# Substitutions in a minibinder against a Bifidobacterium DUF3168 domain-containing protein

The target is a DUF3168 domain-containing protein from Bifidobacterium.

Target sequence: MGQLITSPDVCERLRLDLLGSARLMGVQLDAACTPLPQDMPTRLPFAWIRALGGTRRDLVIDETMITVGVYAATWATALDAARVAHAILLRLPYEHDALTSWKRIDALNLPYEDPDPDRPDLARISFTLTVTCKATVSSIPDTTSND

Starting design, a 94-residue minibinder: GTVTVELNGEKKTFDKDKLSRYLLIAESKETGKKVKADAYKEDGNYQISVLTSNGNVFSVTADSLEIMAKYLELISENPDNVLEVVAELFESLQ

Computed backbone of the complex, before any changes:
């Protein structure tokens, strides 16, 4: 039995814009939001995108803290992939091909070593961003809504 | 199993045993609007997650590779009204 779900998930928006930009640049990078897929080690380099919390400012602006962990088989590869992902994400507010109206993305830190104790045979390089975007007002007509 | 569909004017063959993820980017020739759709396996089904040109996200599950490919075909052909065409197929399968 299938499902059709609409969601204003900022992580999924970020993931899809990241994947799109990586593809256009010819960069090999896969990504998921929480939860981390069990088959991730066969899909390296792999970015795990997590929301750590956030605030809604003035009803129309969301400000979310996002951490990204980039896994790879080696530390050199993880660092290179993380630096590319970091650069792509910081550029999204200026990128014509981004579909989300990103108002601002700020680096809270540069990519750093962040080993995953559950996966000691993989390298993980992480970074954290503050992401500001317009709160999505559903563009899908709400046929159950009466004004 | 395999299935072949036309996406963005080119044939694409999906193989049940090889698919981990597929990203479709489609653009309307009429309006220039784009859509991004990522299809992947999850729990024995296929998930298609769609980012629309106005920044909204929706997802749909498919019970088979054939249905997943049909969703992708509809998305590639209808970037301007993607949720409507996906919802129509979804309802027809219930």
């Amino acid at each position: 039995m299938g499902q059709l779900i609409t969601s204003p998930d900022v992580c999924e928006r970020l993931r899809l814009d990241l994947l799109g930009s990586a593809r256009l640049m010819g960069v090999q990078l896969d990504a998921a939001c929480t939860p981390l897929p069990q088959d991730m080690p066969t899909r390296l380099p792999f970015a795990w995108i997590r929301a750590l919390g956030g605030t809604r400012r003035d009803l129309v602006i969301d400000e979310t803290m996002i951490t990204v962990g980039v896994y790879a088989a080696t530390w050199a590869t993880a660092l290179d992939a993380a630096r590319v992902a970091h650069a792509i994400l910081l550029r999204l507010p200026y990128e014509h091909d981004a579909l989300t109206s990103w108002k601002r993305i700020d680096a809270l830190n540069l990519p750093y070593e962040d080993p995953d104790p559950d996966r000691p045979d993989l390298a993980r390089i992480s970074f954290t961003l503050t992401v500001t975007c317009k709160a999505t007002v559903s563009s899908i007509p709400d046929t159950t809504s009466n004004d | 199993g395999t299935v072949t569909v036309e996406l963005n004017g080119e044939k694409k063959t999906f193989d049940k045993d090889k698919l981990s993820r597929y990203l479709l980017i489609a653009e309307s020739k009429e309006t220039g609007k784009k859509v991004k759709a990522d299809a992947y396996k999850e729990d024995g089904n296929y998930q298609i997650s769609v980012l629309t040109s106005n920044g909204n996200v929706f997802s749909v599950t498919a019970d088979s590779l054939e249905i997943m490919a049909k969703y992708l075909e509809l998305i590639s052909e209808n970037p301007d009204n993607v949720l409507e065409v996906v919802a129509e197929l979804f309802e027809s399968l219930q």

All structures and outcomes are computed rather than measured, with each effect drawn from a comparison of predicted interfaces.

## Round 1: L51G and N54I

Predicted binding strength for the L51G/N54I variant is far lower than for the starting design. Binder L51, on strand 5, packs against target L16 and L99, while loop residue N54 only grazes L99. The variant has no reliable bound position. Glycine's loss of that hydrophobic contact is a plausible cause, although neither substitution is tested alone.

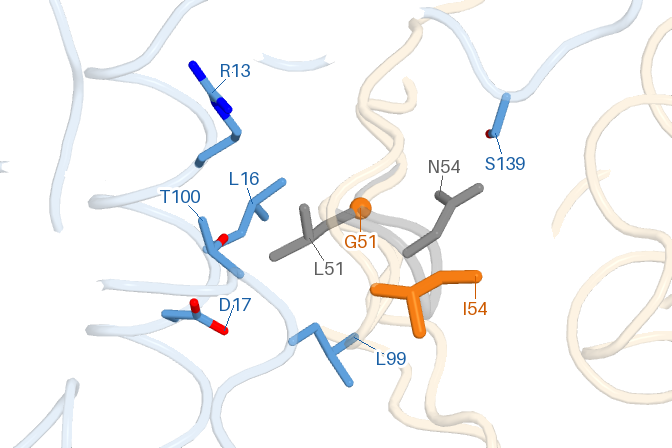
N54I and L51G, overlaid on the earlier pose near target L16 and L99, with old side chains gray, new ones orange and target residues blue. Each close-up shows one of several predicted models, with close polar atoms joined by dashes; some don't hold up in repeat predictions, and the text doesn't count them.

## Round 2: R21K, S59L and F90M

Here R21K, S59L and F90M sharply lower predicted binding. In the starting binder, R21 on strand 3 forms a salt bridge with target D30, S59 on strand 6 pairs its backbone with target I5, and F90 on helix 2 rests on target G2, Q3 and L4. With all three sites altered, the complex cannot be modelled confidently, and their contributions cannot be separated.

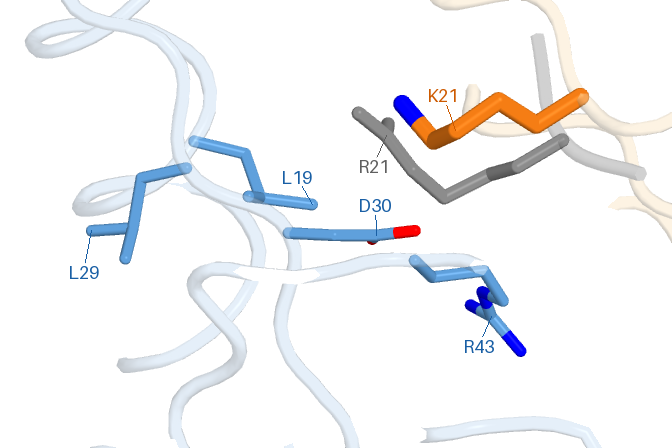
R21K beside target L19, D30 and R43.

## Round 3: T61D and D63E

T61D with D63E yields a binder predicted to grip the target much less firmly. Binder T61 lies against target G2 and shares a backbone hydrogen bond with Q3; loop residue D63 just brushes the target's M1 and G2. The variant's placement is uncertain. Aspartate favors strands less than threonine does, which may weaken the backbone pairing.

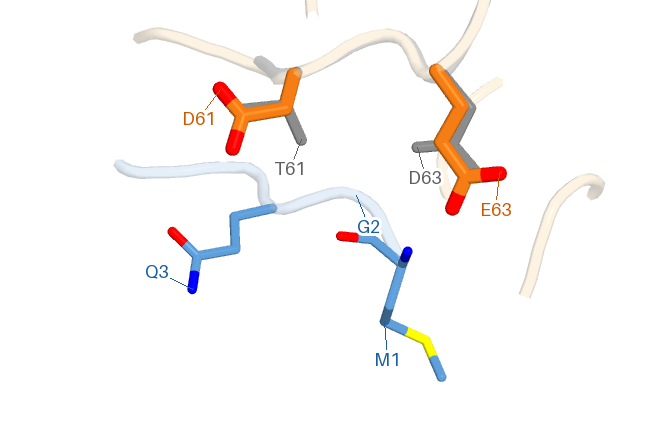
T61D and D63E, overlaid on the earlier pose beside target M1, G2 and Q3.

## Round 4: I25W and V60F

The predicted outcome of I25W and V60F is a greatly destabilized complex. Binder I25, on strand 3, lightly touches target G20 and R23, and V60, on strand 6, packs against target L4. No convincing arrangement emerges with the two aromatic rings, either of which may be too bulky for its site.

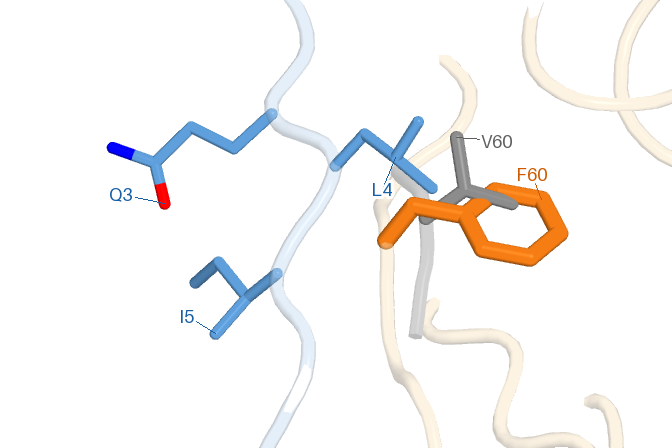
V60F, overlaid on the earlier pose beside target Q3, L4 and I5.

## Round 5: V60I

Against the target, the V60I variant is predicted to perform worse than the starting design. Where valine packs against target L4, isoleucine only skims Q3 and L4. Two backbone hydrogen bonds also disappear, from binder V57 to target S7 and from binder T61 to target Q3. One extra carbon apparently disturbs the pairing along strand 6.

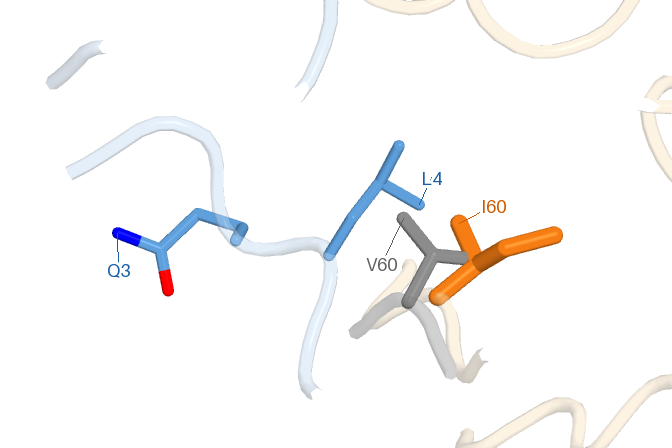
V60I beside target Q3 and L4.

## Round 6: R21L, L23D and K34R

Binding for the R21L/L23D/K34R variant is predicted to be much weaker than for the starting design. Binder R21 supplies the salt bridge to target D30, L23 packs against target L19 and R23, and K34 on strand 4 pairs with target D97. The variant finds no dependable binding position. Placing aspartate on a hydrophobic contact is one likely cost among the three changes.

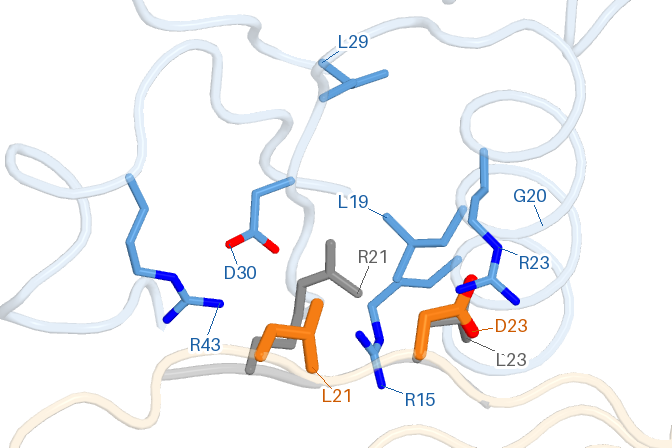
R21L and L23D, overlaid on the earlier pose near target L19, R23 and D30.

## Round 7: V57I

Here V57I lowers predicted binding steeply. Binder V57 nestles against target E12 and R13 while its backbone bonds to target S7. Isoleucine leaves the whole docking uncertain, suggesting that this spot on strand 6 has little spare room.

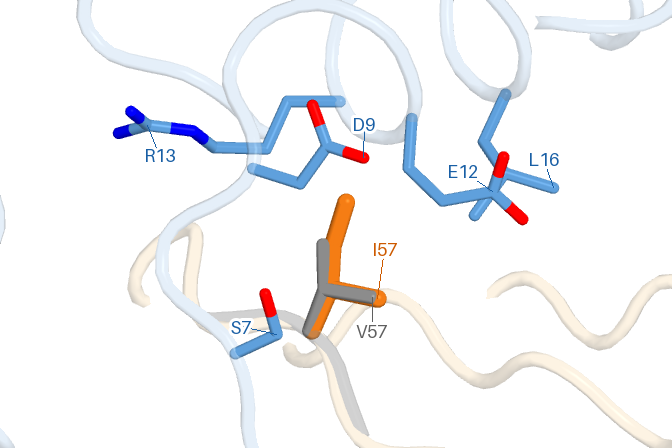
V57I, overlaid on the earlier pose near target S7, E12 and R13.

## Round 8: F90Y

F90Y yields a binder predicted to grip the target more firmly than the starting design. Tyrosine keeps phenylalanine's packing against target G2, Q3 and L4 and adds a hydrogen bond to the backbone of G2. The hydroxyl probably helps by supplying a polar contact without sacrificing the ring. F90Y is carried forward in the best design so far.

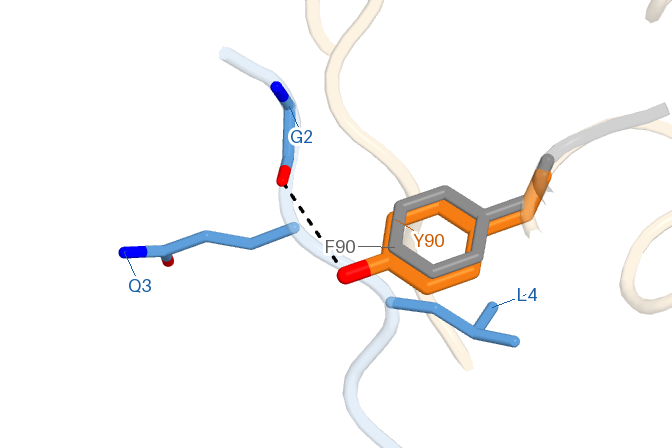
F90Y beside target G2, Q3 and L4.

## Round 9: L23I, V60I and Y90K

Together, L23I, V60I and Y90K are predicted to destabilize the complex severely. They reshape the binder's contact with target L19 and R23, repeat the unfavorable change beside target L4, and replace the ring on target G2, Q3 and L4 with a flexible, charged chain. No trustworthy pose remains, and all three may contribute.

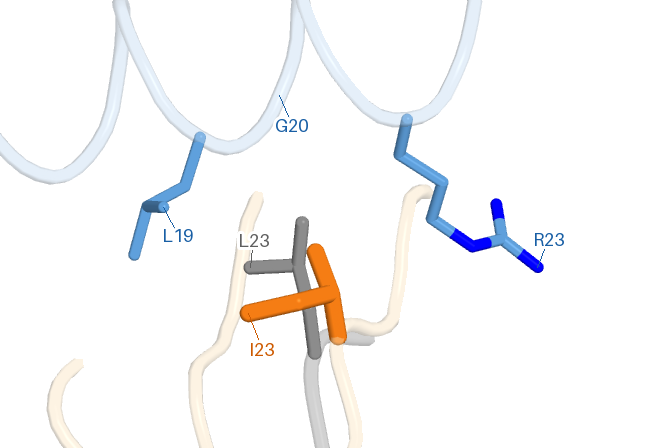
L23I beside target L19, G20 and R23.

## Round 10: R21S and L83E

The R21S/L83E variant is predicted to perform better against the target than the best design so far. Binder R21 packs on target L19 and D30 and forms a salt bridge with D30, but sits near the positive target R43. Serine keeps a hydrogen bond to D30 without that charge, so relief of repulsion may help. On helix 2, L83 grazes target T6, whereas E83 makes no lasting contact.

Binder D38 now packs against target L19, though it also nears the like-charged D30, and binder Y90 loses its packing on target G2. Neither substitution can take sole credit, and both are kept.

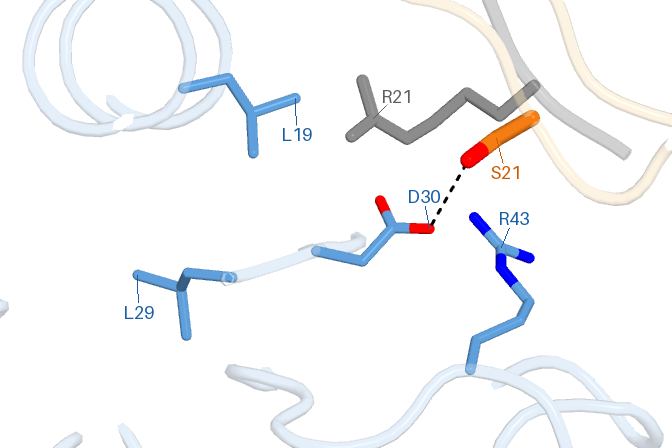
R21S near target L19, D30 and R43.

## Round 11: K36Y

Predicted binding strength for the K36Y variant falls far below that of the best design so far. Binder K36, on strand 4, forms a salt bridge with target D17, packs against G20 and L99, and hydrogen bonds to the backbone of D97. Tyrosine cannot form the salt bridge, and in this sequence the binder has no well-defined placement.

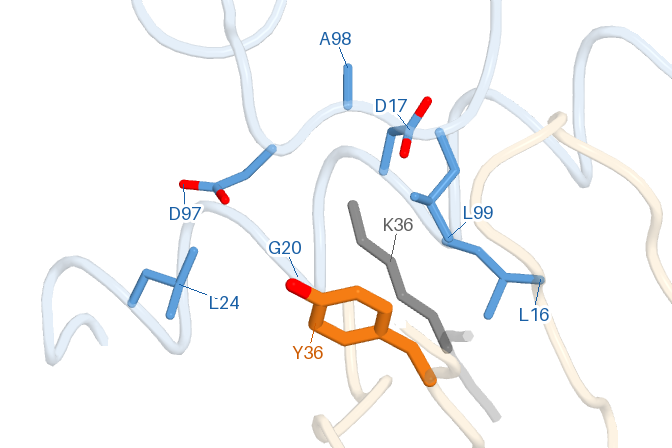
K36Y, overlaid on the earlier pose near target D17, G20, D97 and L99.

## Round 12: K34R, E42K and T52D

Here K34R, E42K and T52D lower predicted binding. Like lysine, binder R34 forms a salt bridge with target D97 and packs on L99, and it adds packing and a hydrogen bond to the backbone of D97. Binder position 42 has no stable target contact with either residue, and position 52 still only brushes target L99. The binder shifts on the target, and the added contacts bring no net gain.

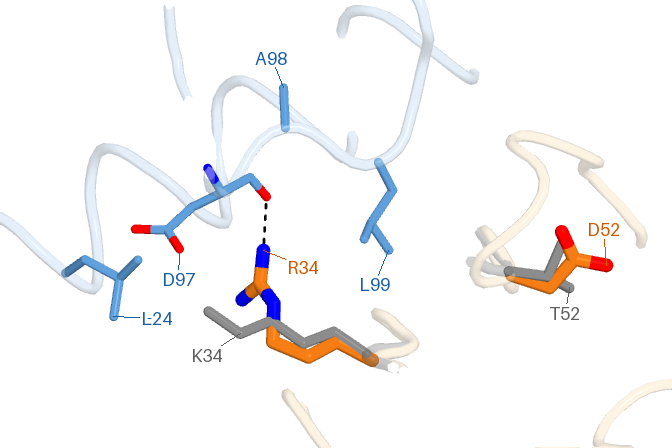
K34R and T52D near target L24, D97 and L99.

## Round 13: L23F, S49L and L51Y

L23F, S49L and L51Y yield a binder with a far looser predicted grip. Two binder leucines that pack against target L19, R23, L16 and L99 become larger aromatics, and S49 on strand 5 gives up the hydroxyl available to bond with target E12. Crowding, the missing polar partner or both could explain why the variant cannot be placed with confidence.

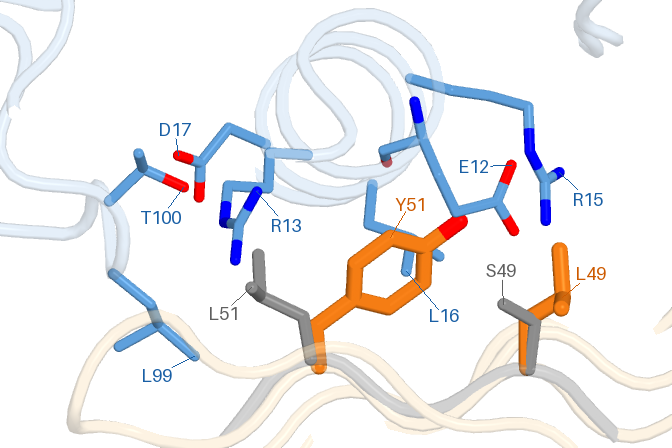
L51Y and S49L, overlaid on the earlier pose near target E12, L16 and L99.

## Round 14: T52D

On its own, T52D is predicted to destabilize the complex, so it could account for the decline in round 12. Threonine and aspartate both make only glancing contact with target L99, which leaves the loss unexplained. Aspartate may simply suit the binder's strand 5 less well.

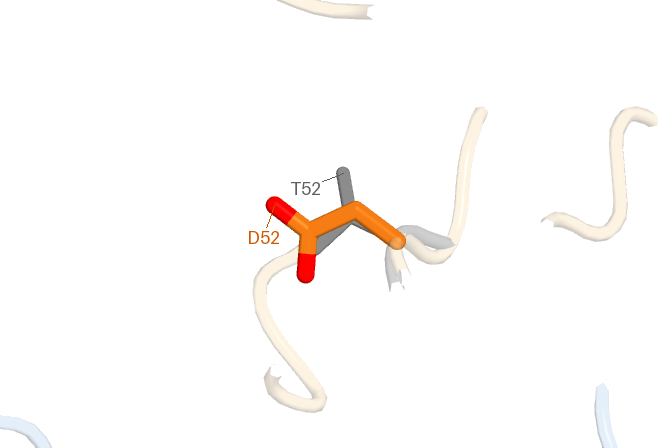
T52D, with no target residue close enough to be drawn.

## Round 15: L23A

Against the target, the L23A variant is predicted to perform far worse than the best design so far. Binder L23 packs against target L19 and R23, and its backbone hydrogen bonds to R23. Alanine could still offer the backbone bond, yet no credible pose is found, which points to the importance of leucine's side chain.

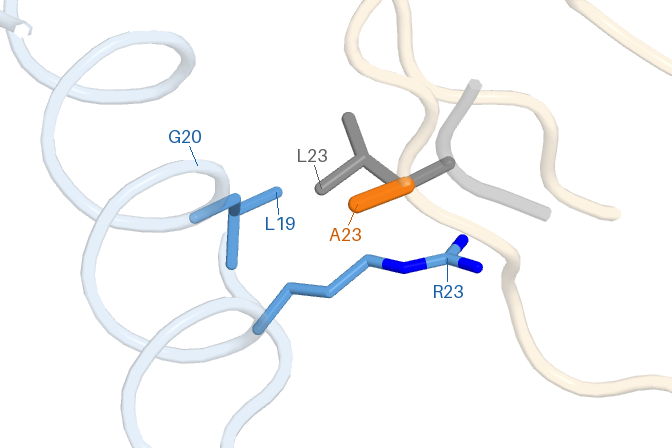
L23A beside target L19, G20 and R23.

## Round 16: K36Y and N54D

Binding strength for the K36Y/N54D variant is predicted to be far lower than for the best design so far. The binder again gives up its salt bridge to target D17, and an acid replaces the loop asparagine at the edge of target L99. As with K36Y alone, the docking is unresolved.

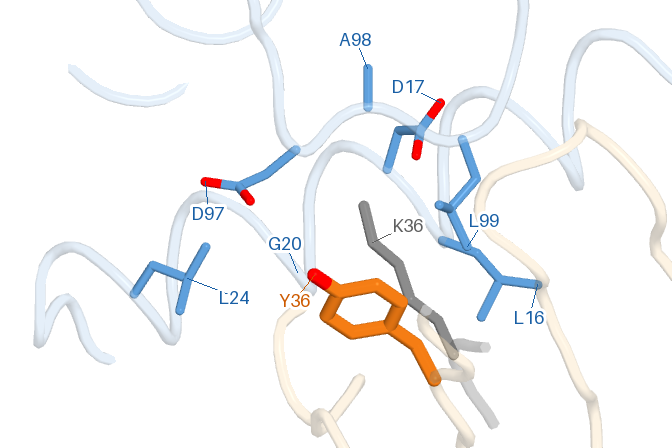
K36Y, overlaid on the earlier pose near target L16, D17, D97 and L99.

## Round 17: L19F, K36Y and N54D

Here L19F, K36Y and N54D raise predicted binding above the best design so far. Binder Y36 trades the salt bridge for packing against target D17, while keeping the contacts with G20 and L99 and the hydrogen bond to the backbone of D97. Binder D54 still only grazes target L99. Binder I25 gains packing against target L24, and binder L51 against target D17.

Only L19F separates this variant from round 16, so it makes the difference in this background. Yet this binder loop position has no persistent target contact as leucine or phenylalanine. The contacts do not explain the rescue, which may act through the binder's own fold. All three substitutions are kept.

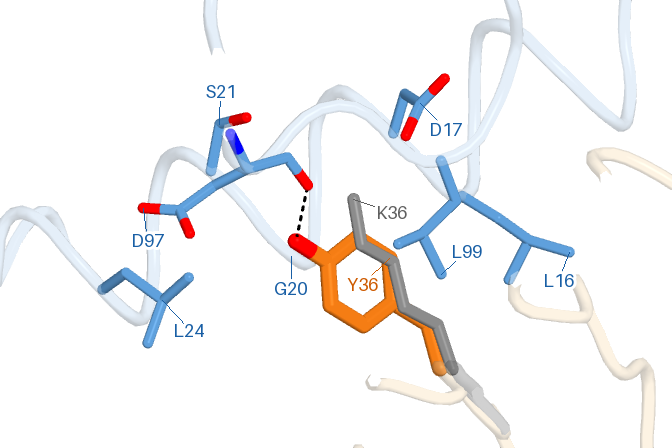
K36Y among target D17, G20, L24, D97 and L99.

## The resulting design

The best design overall carries L19F, R21S, K36Y, N54D, L83E and F90Y. It has a confidently modelled interface and is predicted to bind far better than the starting design.

Final sequence: GTVTVELNGEKKTFDKDKFSSYLLIAESKETGKKVYADAYKEDGNYQISVLTSDGNVFSVTADSLEIMAKYLELISENPDNVEEVVAELYESLQ

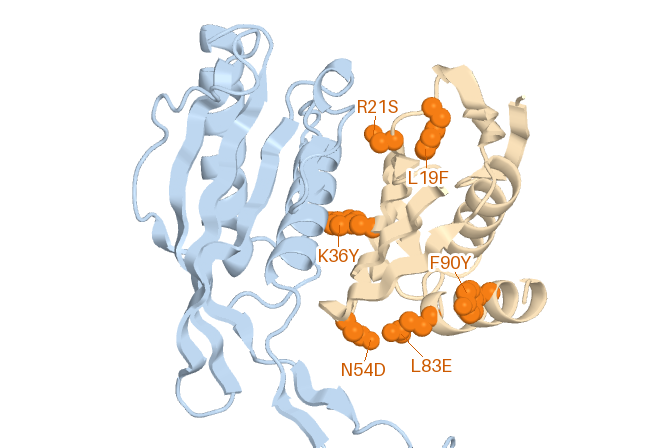
The whole final complex, with the target pale blue, the binder pale orange and side chains that differ from the start as orange spheres.

## What this target wants from a binder

The predictions favor a binder sheet with closely fitted aliphatic side chains: L23 against target L19 and R23, I25 against target G20, R23 and L24, L51 against target L16, D17 and L99, and V57 against target E12 and R13. Shrinking binder L23 or enlarging V57 is enough to lose the modelled complex.

Around these, the favored polar contacts join binder K34 to target D97, D38 to target R15, S49 to target E12 and S21 to target D30. The backbone of binder G55 bonds to target R13 and L99. Binder position 36 takes lysine for a salt bridge with target D17, or tyrosine for packing, although tyrosine is favored only in the variant that also has F19 and D54.

Near the target's N-terminus, the predictions prefer valine to isoleucine at binder position 60 and tyrosine to phenylalanine at 90, though neither position is among the final model's main contacts. They disfavor extra bulk on strand 6, aspartate at binder position 52, and K36Y on its own.